# Mutating an antibody Fv against BH1707

The target is the BH1707 protein from Halalkalibacterium: MNREDLEQLEKLTSQLRKQNNEAYHHYIHTVRGDESYEPDFYGQVKPFADSVKEKSDEWKPLALRYVKQYEPDYVYPLQVENTVENLEIISVQSFFPKTGKKRFVEMIKSIDFILEQLEEQVRVTRKGKAH

The starting Fv, numbered sequentially along each chain, is: VH: EVQLVQSGAEVKKPGESLKISCKGSGYSFTGDWIGWVRQMPGKGLEWMGIIYPAKDTIRYSPSFQGQVTISADKSITTAYLQWSSLKASDTAMYYCARLSFDIYEFSIHWGQGTLVTVSS VL: DIVMTQTPLSSPVTLGQPASISCRSSQSLDDSDYDTDLYWLQQRPGQPPRLLIYEASNRYSGVPDRFSGSGAGTDFTLKISRVEAEDVGVYYCMQDVFNRLTFGGGTKVEIK

The two are predicted to dock like this:
Amino acid sequence: MNREDLEQLEKLTSQLRKQNNEAYHHYIHTVRGDESYEPDFYGQVKPFADSVKEKSDEWKPLALRYVKQYEPDYVYPLQVENTVENLEIISVQSFFPKTGKKRFVEMIKSIDFILEQLEEQVRVTRKGKAH
Amino acid sequence: EVQLVQSGAEVKKPGESLKISCKGSGYSFTGDWIGWVRQMPGKGLEWMGIIYPAKDTIRYSPSFQGQVTISADKSITTAYLQWSSLKASDTAMYYCARLSFDIYEFSIHWGQGTLVTVSS
Amino acid sequence: DIVMTQTPLSSPVTLGQPASISCRSSQSLDDSDYDTDLYWLQQRPGQPPRLLIYEASNRYSGVPDRFSGSGAGTDFTLKISRVEAEDVGVYYCMQDVFNRLTFGGGTKVEIK
Repeated sequence: MNREDLEQLEKLTSQLRKQNNEAYHHYIHTVRGDESYEPDFYGQVKPFADSVKEKSDEWKPLALRYVKQYEPDYVYPLQVENTVENLEIISVQSFFPKTGKKRFVEMIKSIDFILEQLEEQVRVTRKGKAH
Repeated sequence: EVQLVQSGAEVKKPGESLKISCKGSGYSFTGDWIGWVRQMPGKGLEWMGIIYPAKDTIRYSPSFQGQVTISADKSITTAYLQWSSLKASDTAMYYCARLSFDIYEFSIHWGQGTLVTVSS
Repeated sequence: DIVMTQTPLSSPVTLGQPASISCRSSQSLDDSDYDTDLYWLQQRPGQPPRLLIYEASNRYSGVPDRFSGSGAGTDFTLKISRVEAEDVGVYYCMQDVFNRLTFGGGTKVEIK
């Protein structure tokens, strides 16, 4: 992978990790913190879900190429595929009171583990390449 | 690392106003809740209310609704607890607490406490 | 609001012996997938409280493994497997359902 692709991969990984954390905090503090909460589909749900999908669609091919070329620890192609699928799920489920907390948080943790591992290892790869 | 530093002890008379502070450092102020806890002499802990500065969301315990004002200033990472008119029954230790809902580990960090004494 | 009832109010314990503290909520703290918003705090004499256990059974970082939490629904227990002198203080359960926090009344642990 060239330098520009590695930079974009790190950037997208960091942005998706931030969105995953935003989904978690929205669910915990806003959705589950208020008995009267109702989701705003067109003002909040759709814009957030579309943003996550746009970034994850761009992220996926870069992440798969990185994993194939550099064989990072703890990150395999199937986990990259599962992370994309789970990001799409949580980006919508984070707005619904009926979403079960335990299952939702387990998905959030699974996503964050992969993104954290990739973000750190891509950063190390970039430093070795940049100089 | 994480520190909550509260303003100093206060000695007041009934009817006076008071605003005490809790300044946080070593963490992201906007990602967490800040709560205020009262402990009357020789008594247990009581939640007074909690603020989520990121959304300016404030929730008061029913016993304290209308009795105190909770606020925050994000620019200086500080939460406040305020009385417009103190009573002798407000004599207590007051703690601030930061509730962090990290994905992997929940945590609570406590200020050192502010002793408020209200007497004639 | 959810009322948290602790027993006993006072627990005098011989050094090295176990202590057990109960907390009962007025309604279930579980939801449909067994999520539990129950916490245990310790307050040593003259100090602010500190977190021991979160989500009923998770030991907070740096808390000794002699502390353990268990329970579900409305009934929760904090156990100290072998009480040490530094464990003297008041222990509180706390719930955080819908950010409407409440404490139990506290249990004083002391050495007899």

Every structure and binding outcome here is a computational prediction, and none has been measured in an experiment.

## The VH loops and the target's helices

What happens in the first step, G to N at position 31 of VH? Computed binding goes up, and this variant becomes the baseline, the design that later mutations build on until another outranks it. Both glycine and asparagine only graze target H29, so the contacts don't explain the gain.

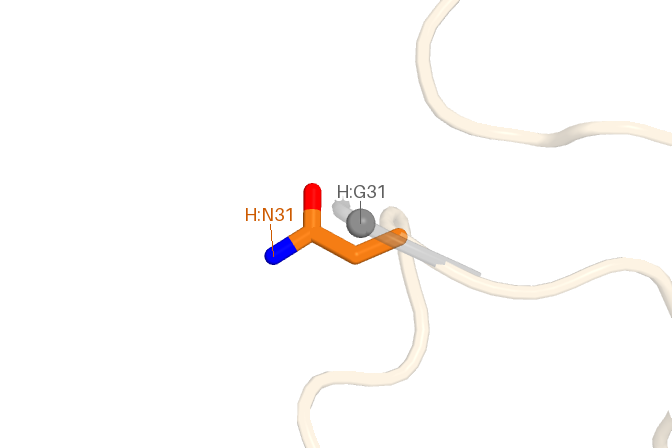
G to N at VH position 31, with the old side chain in gray and the new in orange; target residues, blue in other close-ups, are too distant to appear. These views use one predicted model apiece and draw its polar contacts as dashes; only those that persist from model to model count as bonds in the text.

How does Y to I at VH position 52 fare? Predicted affinity is about the same, and the baseline keeps its tyrosine. The ring rests against target H29, whereas isoleucine finds no lasting contact. Meanwhile, the backbone of VH N31 gains a hydrogen bond to that histidine, which may offset the loss.

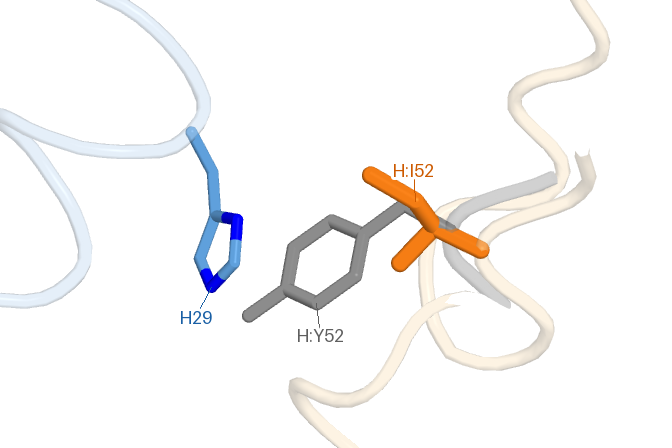
Y to I at VH position 52, beside target H29.

What about I to E at VH position 103? Computed binding holds roughly level, so the isoleucine stays. It lies against target Y24, I108 and K109, none of which glutamate holds. Neighboring VH Y104 appears to compensate: it picks up target Y24 and I108 and trades its hydrogen bond to target D112 for one to N21.

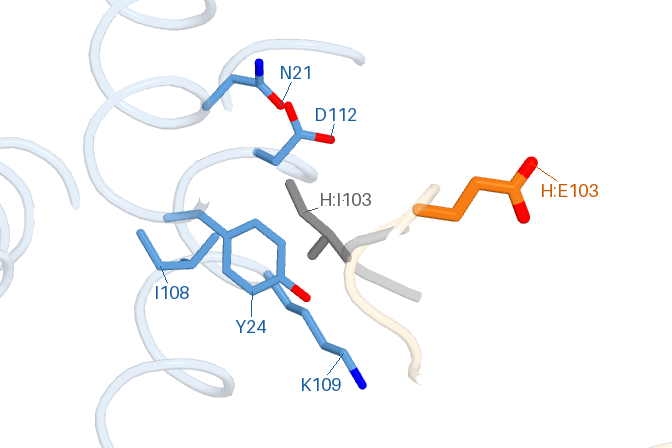
I to E at VH position 103, with target N21, Y24, I108, K109 and D112.

## The CDR-H3 aromatics and surrounding loops

What comes of pairing F to T at VH position 101 with N to H at VL position 99? The result is a large predicted loss, and both are dropped. In the baseline, VH F101 sits against target I28 and H29 while its backbone hydrogen-bonds to target Y24. VL N99 only brushes target H29 and G33. Losing the ring is a plausible cause, but the variant has no reliable bound model and the mutations are not separated.

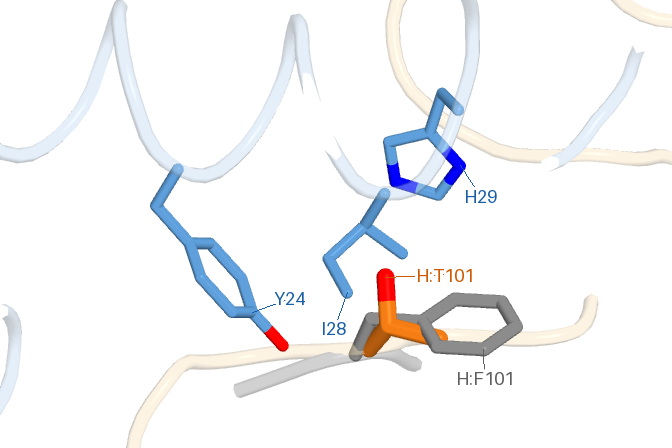
F to T at VH position 101, with target Y24, I28 and H29.

Where does Y to D at VH position 104 lead, together with D to E at VL position 35? The pair comes out far behind in the prediction. VH Y104 normally leans on target K109 and D112 and hydrogen-bonds to the latter, while VL D35 touches target K101 and K102. The variant cannot be placed with confidence, though an aspartate facing target D112 could bring charge repulsion.

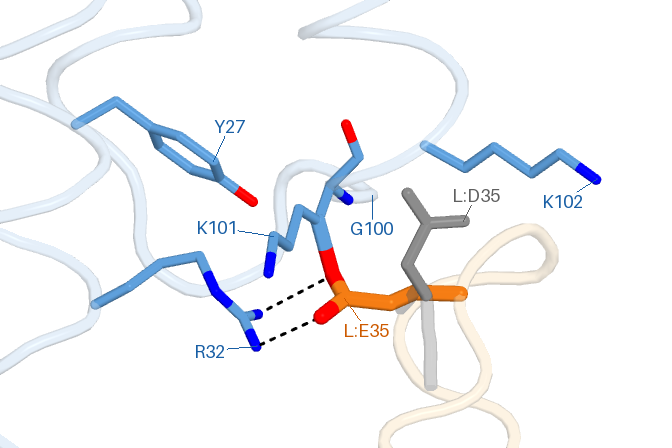
D to E at VL position 35, with target Y27, R32, G100, K101 and K102.

And F to Y at VH position 101, with D to E at VL position 37? This variant is predicted to bind worse, and its position on the target is uncertain. Tyrosine adds a hydroxyl to the ring that meets target I28 and H29. Glutamate lengthens a side chain that forms salt bridges with target R32 and K101. Either change might upset a close fit.

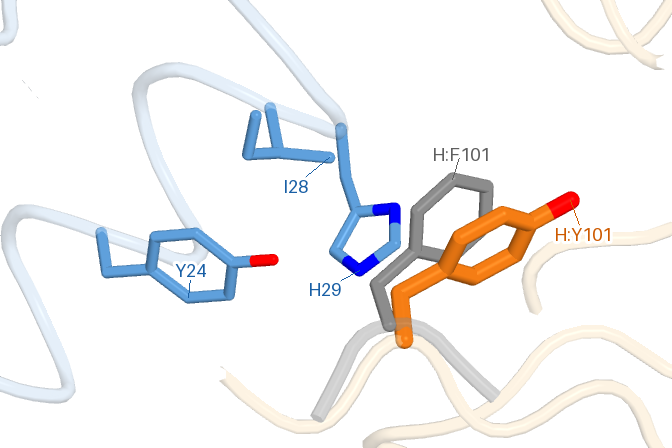
F to Y at VH position 101, near target Y24, I28 and H29.

What if VH takes both Y to T at position 52 and F to T at position 101? Predicted affinity decreases sharply, leaving the baseline unchanged. Both original rings contact target H29, and VH F101 also covers target I28. No dependable bound structure emerges, but threonine at 101 recurs in a steep loss, suggesting it is too small for this surface.

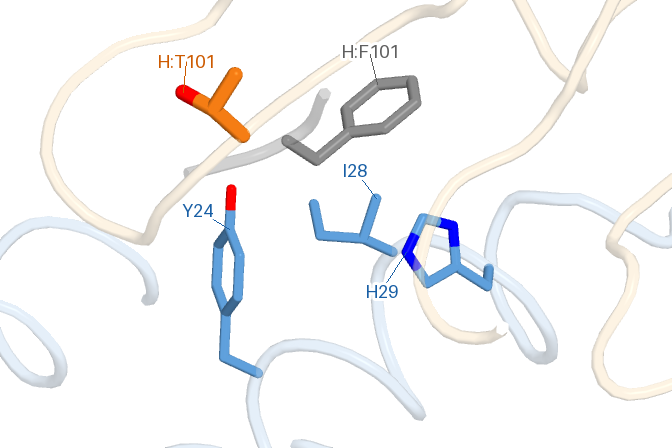
F to T at VH position 101, laid onto the earlier design's pose, with target Y24, I28 and H29.

## Around target H29 to E35 and K98 to R103

How does VL respond to Y to G at position 34 plus F to Y at position 98? The pair comes out ahead in the prediction, and both mutations join the baseline. Glycine gives up the tyrosine's contact with target R32, while the ring at 98 shifts from target R32 and E35 to G33, D34 and E35.

Elsewhere, VL D33 gains hydrogen bonds to the backbone of target K102 and R103, and VL E55 forms a salt bridge with target K101. Glycine may let CDR-L1 settle closer, although neither mutation can be credited alone.

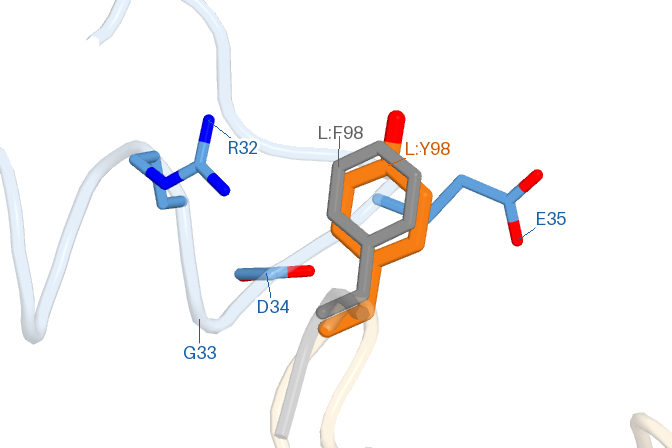
F to Y at VL position 98, with target R32, G33, D34 and E35.

What follows from Y to S at VH position 52 and S to R at VL position 32? Computed binding goes down, and neither is kept. Serine loses the ring's contact with target H29, and the hydrogen bond between the VH F101 backbone and target Y24 disappears. VL S32 skims target K98 and G100, while arginine skims only K98. Its positive charge may be unwelcome beside this lysine-rich stretch.

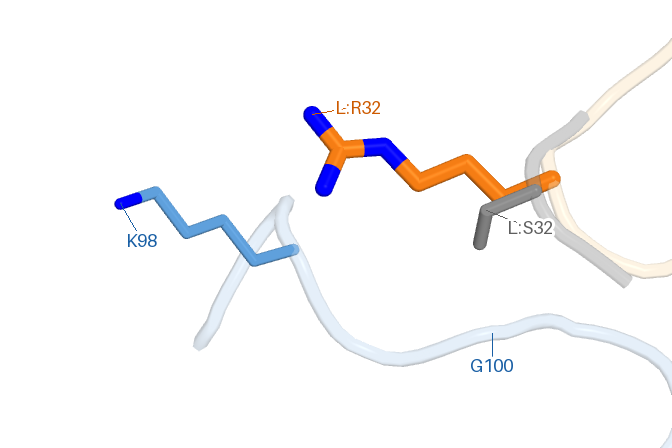
S to R at VL position 32, near target K98 and G100.

How about W to Y at VH position 33, combined with Y to E at VL position 98? This step is predicted to bind far worse and yields no trustworthy complex. It replaces the tryptophan that touches and hydrogen-bonds to target H29, along with the ring lying across target G33, D34 and E35. Glutamate could be repelled by that acidic loop, though the VH mutation may matter as much.

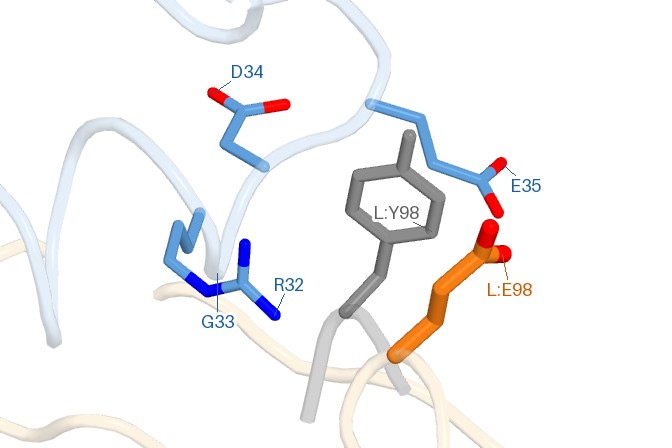
Y to E at VL position 98, with target R32, G33, D34 and E35.

Does E to Q at VL position 55 make a difference? Predicted affinity decreases, so glutamate remains. Its salt bridge with target K101 dwindles to a glancing contact with glutamine. Because the side chains are similar in size and nothing else is mutated, the negative charge is probably what counts.

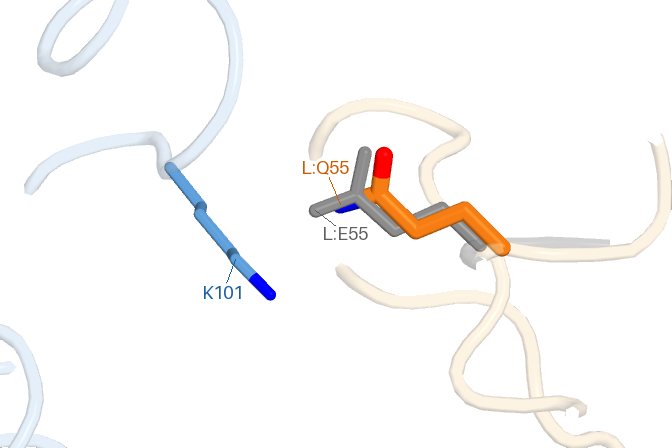
E to Q at VL position 55, beside target K101.

What do D to T at position 30 and D to G at position 35 do in VL? They bring a predicted gain and are carried into the baseline. Position 30 has no stable target contact before or after, and position 35 goes from resting on target K102 to hardly reaching it. These contacts don't account for the improvement, though a change in loop shape might.

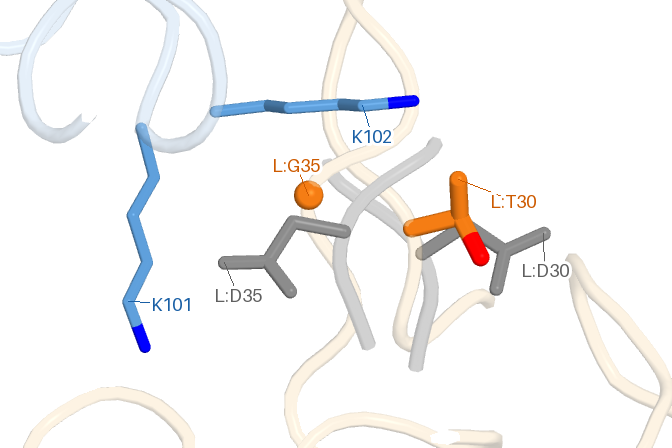
D to G at VL position 35 and D to T at VL position 30, with target K101 and K102.

What is the effect of D to L at VH position 102 alongside D to Y at VL position 31? Computed binding goes down steeply, and the pair is set aside. VH position 102 moves from a faint contact with target Y24 to a hydrogen bond through its own backbone.

VL D31 has a salt bridge with target R32, touches G100 and hydrogen-bonds to the K101 backbone. Tyrosine still reaches target R32 and K101, even hydrogen-bonding to the arginine, but its lack of charge may be costly. VL Y98 also loses target G33.

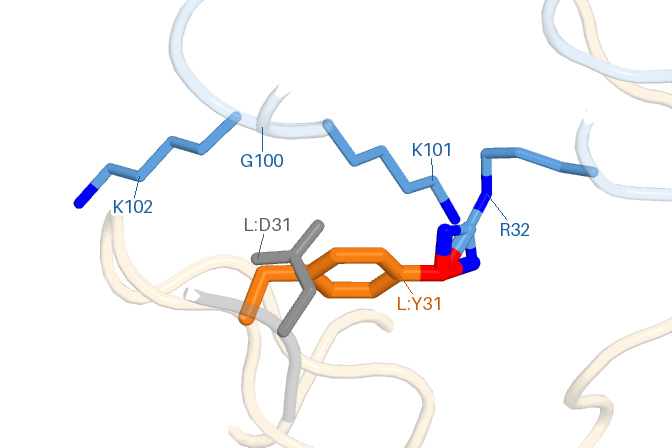
D to Y at VL position 31, with target R32, G100, K101 and K102.

Where does Y to R at VL position 98 land? It comes out behind in the prediction, and tyrosine stays. In this baseline the ring spans target R32, G33, D34 and E35. Arginine meets only E35 and forms no salt bridge, so broad coverage seems to suit this loop better than an opposite charge.

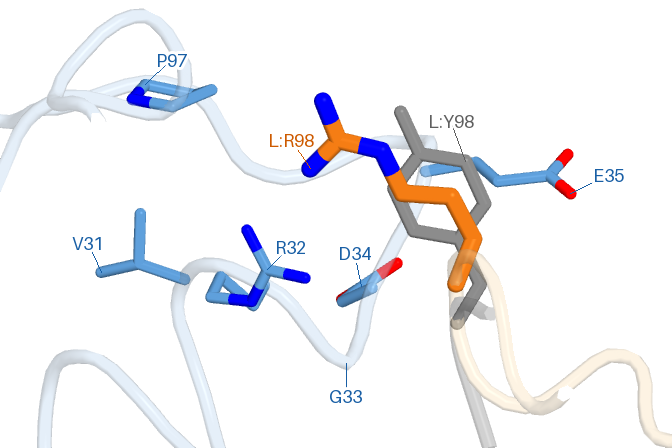
Y to R at VL position 98, with target V31 through E35 and P97.

## CDR-H3 and the VL partners of target K101

What happens with Y to F at VH position 104 and D to E at VL position 37? The predicted loss is large, and the baseline stands. Phenylalanine retains target K109 but, lacking the hydroxyl, loses both the hydrogen bond and the contact with target D112. VL E37 preserves the salt bridges to target R32 and K101 and presses against that lysine. This points toward the missing hydroxyl, but both variants containing VL E37 fall behind, so it may contribute too.

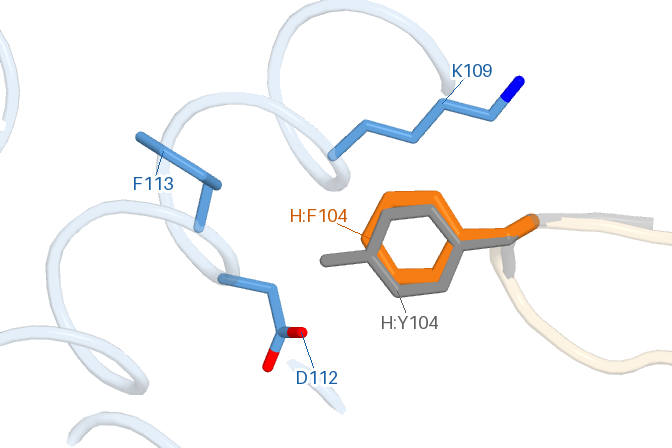
Y to F at VH position 104, with target K109, D112 and F113.

How does F to W at VH position 101 compare? Predicted affinity is essentially unchanged, and phenylalanine is retained. Tryptophan keeps the contacts with target I28 and H29 and the backbone hydrogen bond to Y24, and also leans on that tyrosine. VH K55 gains a hydrogen bond to target T30, while VL Y98 loses target R32. A larger ring apparently fits without a net benefit.

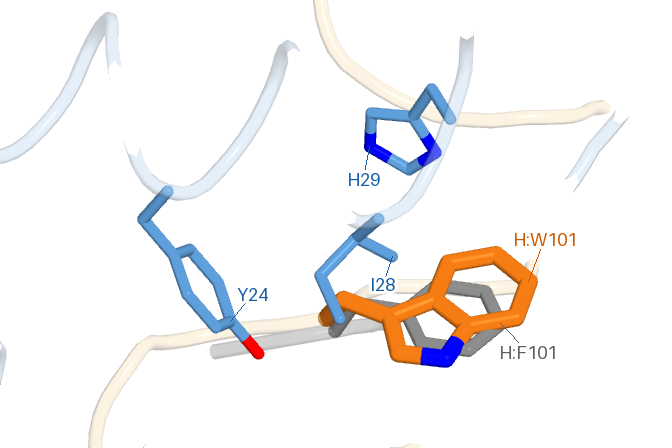
F to W at VH position 101, with target Y24, I28 and H29.

What about D to F at VH position 102, with E to K at VL position 55? The variant is predicted to bind far worse and is not kept. VH D102 only grazes target Y24, whereas VL E55 pairs with target K101. Lysine would put like charges together, a likely penalty, but the bound model is too uncertain to confirm this or to clear the phenylalanine.

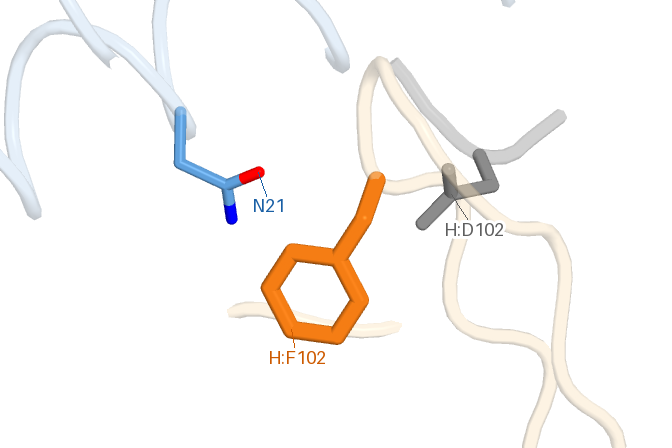
D to F at VH position 102, near target N21.

## The whole interface

The best design in the series is: VH: EVQLVQSGAEVKKPGESLKISCKGSGYSFTNDWIGWVRQMPGKGLEWMGIIYPAKDTIRYSPSFQGQVTISADKSITTAYLQWSSLKASDTAMYYCARLSFDIYEFSIHWGQGTLVTVSS VL: DIVMTQTPLSSPVTLGQPASISCRSSQSLTDSDGGTDLYWLQQRPGQPPRLLIYEASNRYSGVPDRFSGSGAGTDFTLKISRVEAEDVGVYYCMQDVYNRLTFGGGTKVEIK

It carries G to N at VH position 31 and, in VL, D to T at position 30, Y to G at position 34, D to G at position 35 and F to Y at position 98. It comes out far ahead of the start in the prediction, with moderate confidence in the modelled interface.

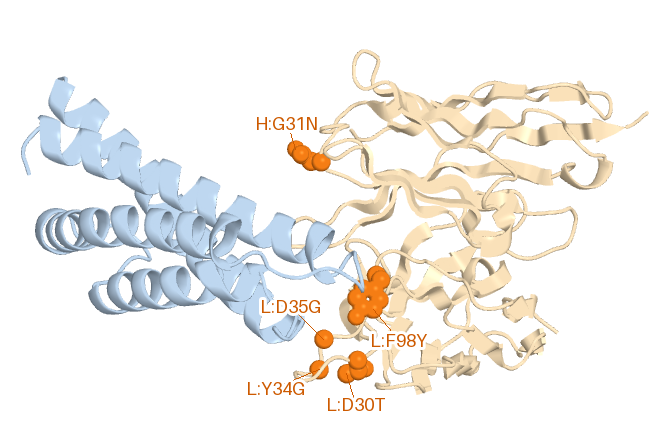
The final complex, with the target in pale blue, the binder in pale orange and side chains that differ from the start as orange spheres.

Against the target's helices, the predictions favor aromatic side chains in VH: F or W at 101 over target I28 and H29, Y104 hydrogen-bonding to target D112, and W33 hydrogen-bonding to target H29. Much of that evidence comes from paired mutations. VH positions 52 and 103 look more forgiving, as each tolerates a substitution that removes its direct contacts.

Around target R32 and K101, the predictions favor acids at VL D31, D37 and E55, with the cleanest evidence for E55. VL D33 holds the nearby target backbone, and VL Y98 covers target R32 through E35. Glycines at VL positions 34 and 35 each appear in a predicted gain, so not every contacting side chain needs preserving.

The computed losses argue against neutralizing or reversing the salt-bridging acids, or placing either charge at VL position 98. They also suggest avoiding a small side chain at VH position 101 and taking care with conservative swaps, since adding or removing a hydroxyl or lengthening an acid may be enough to disturb the fit.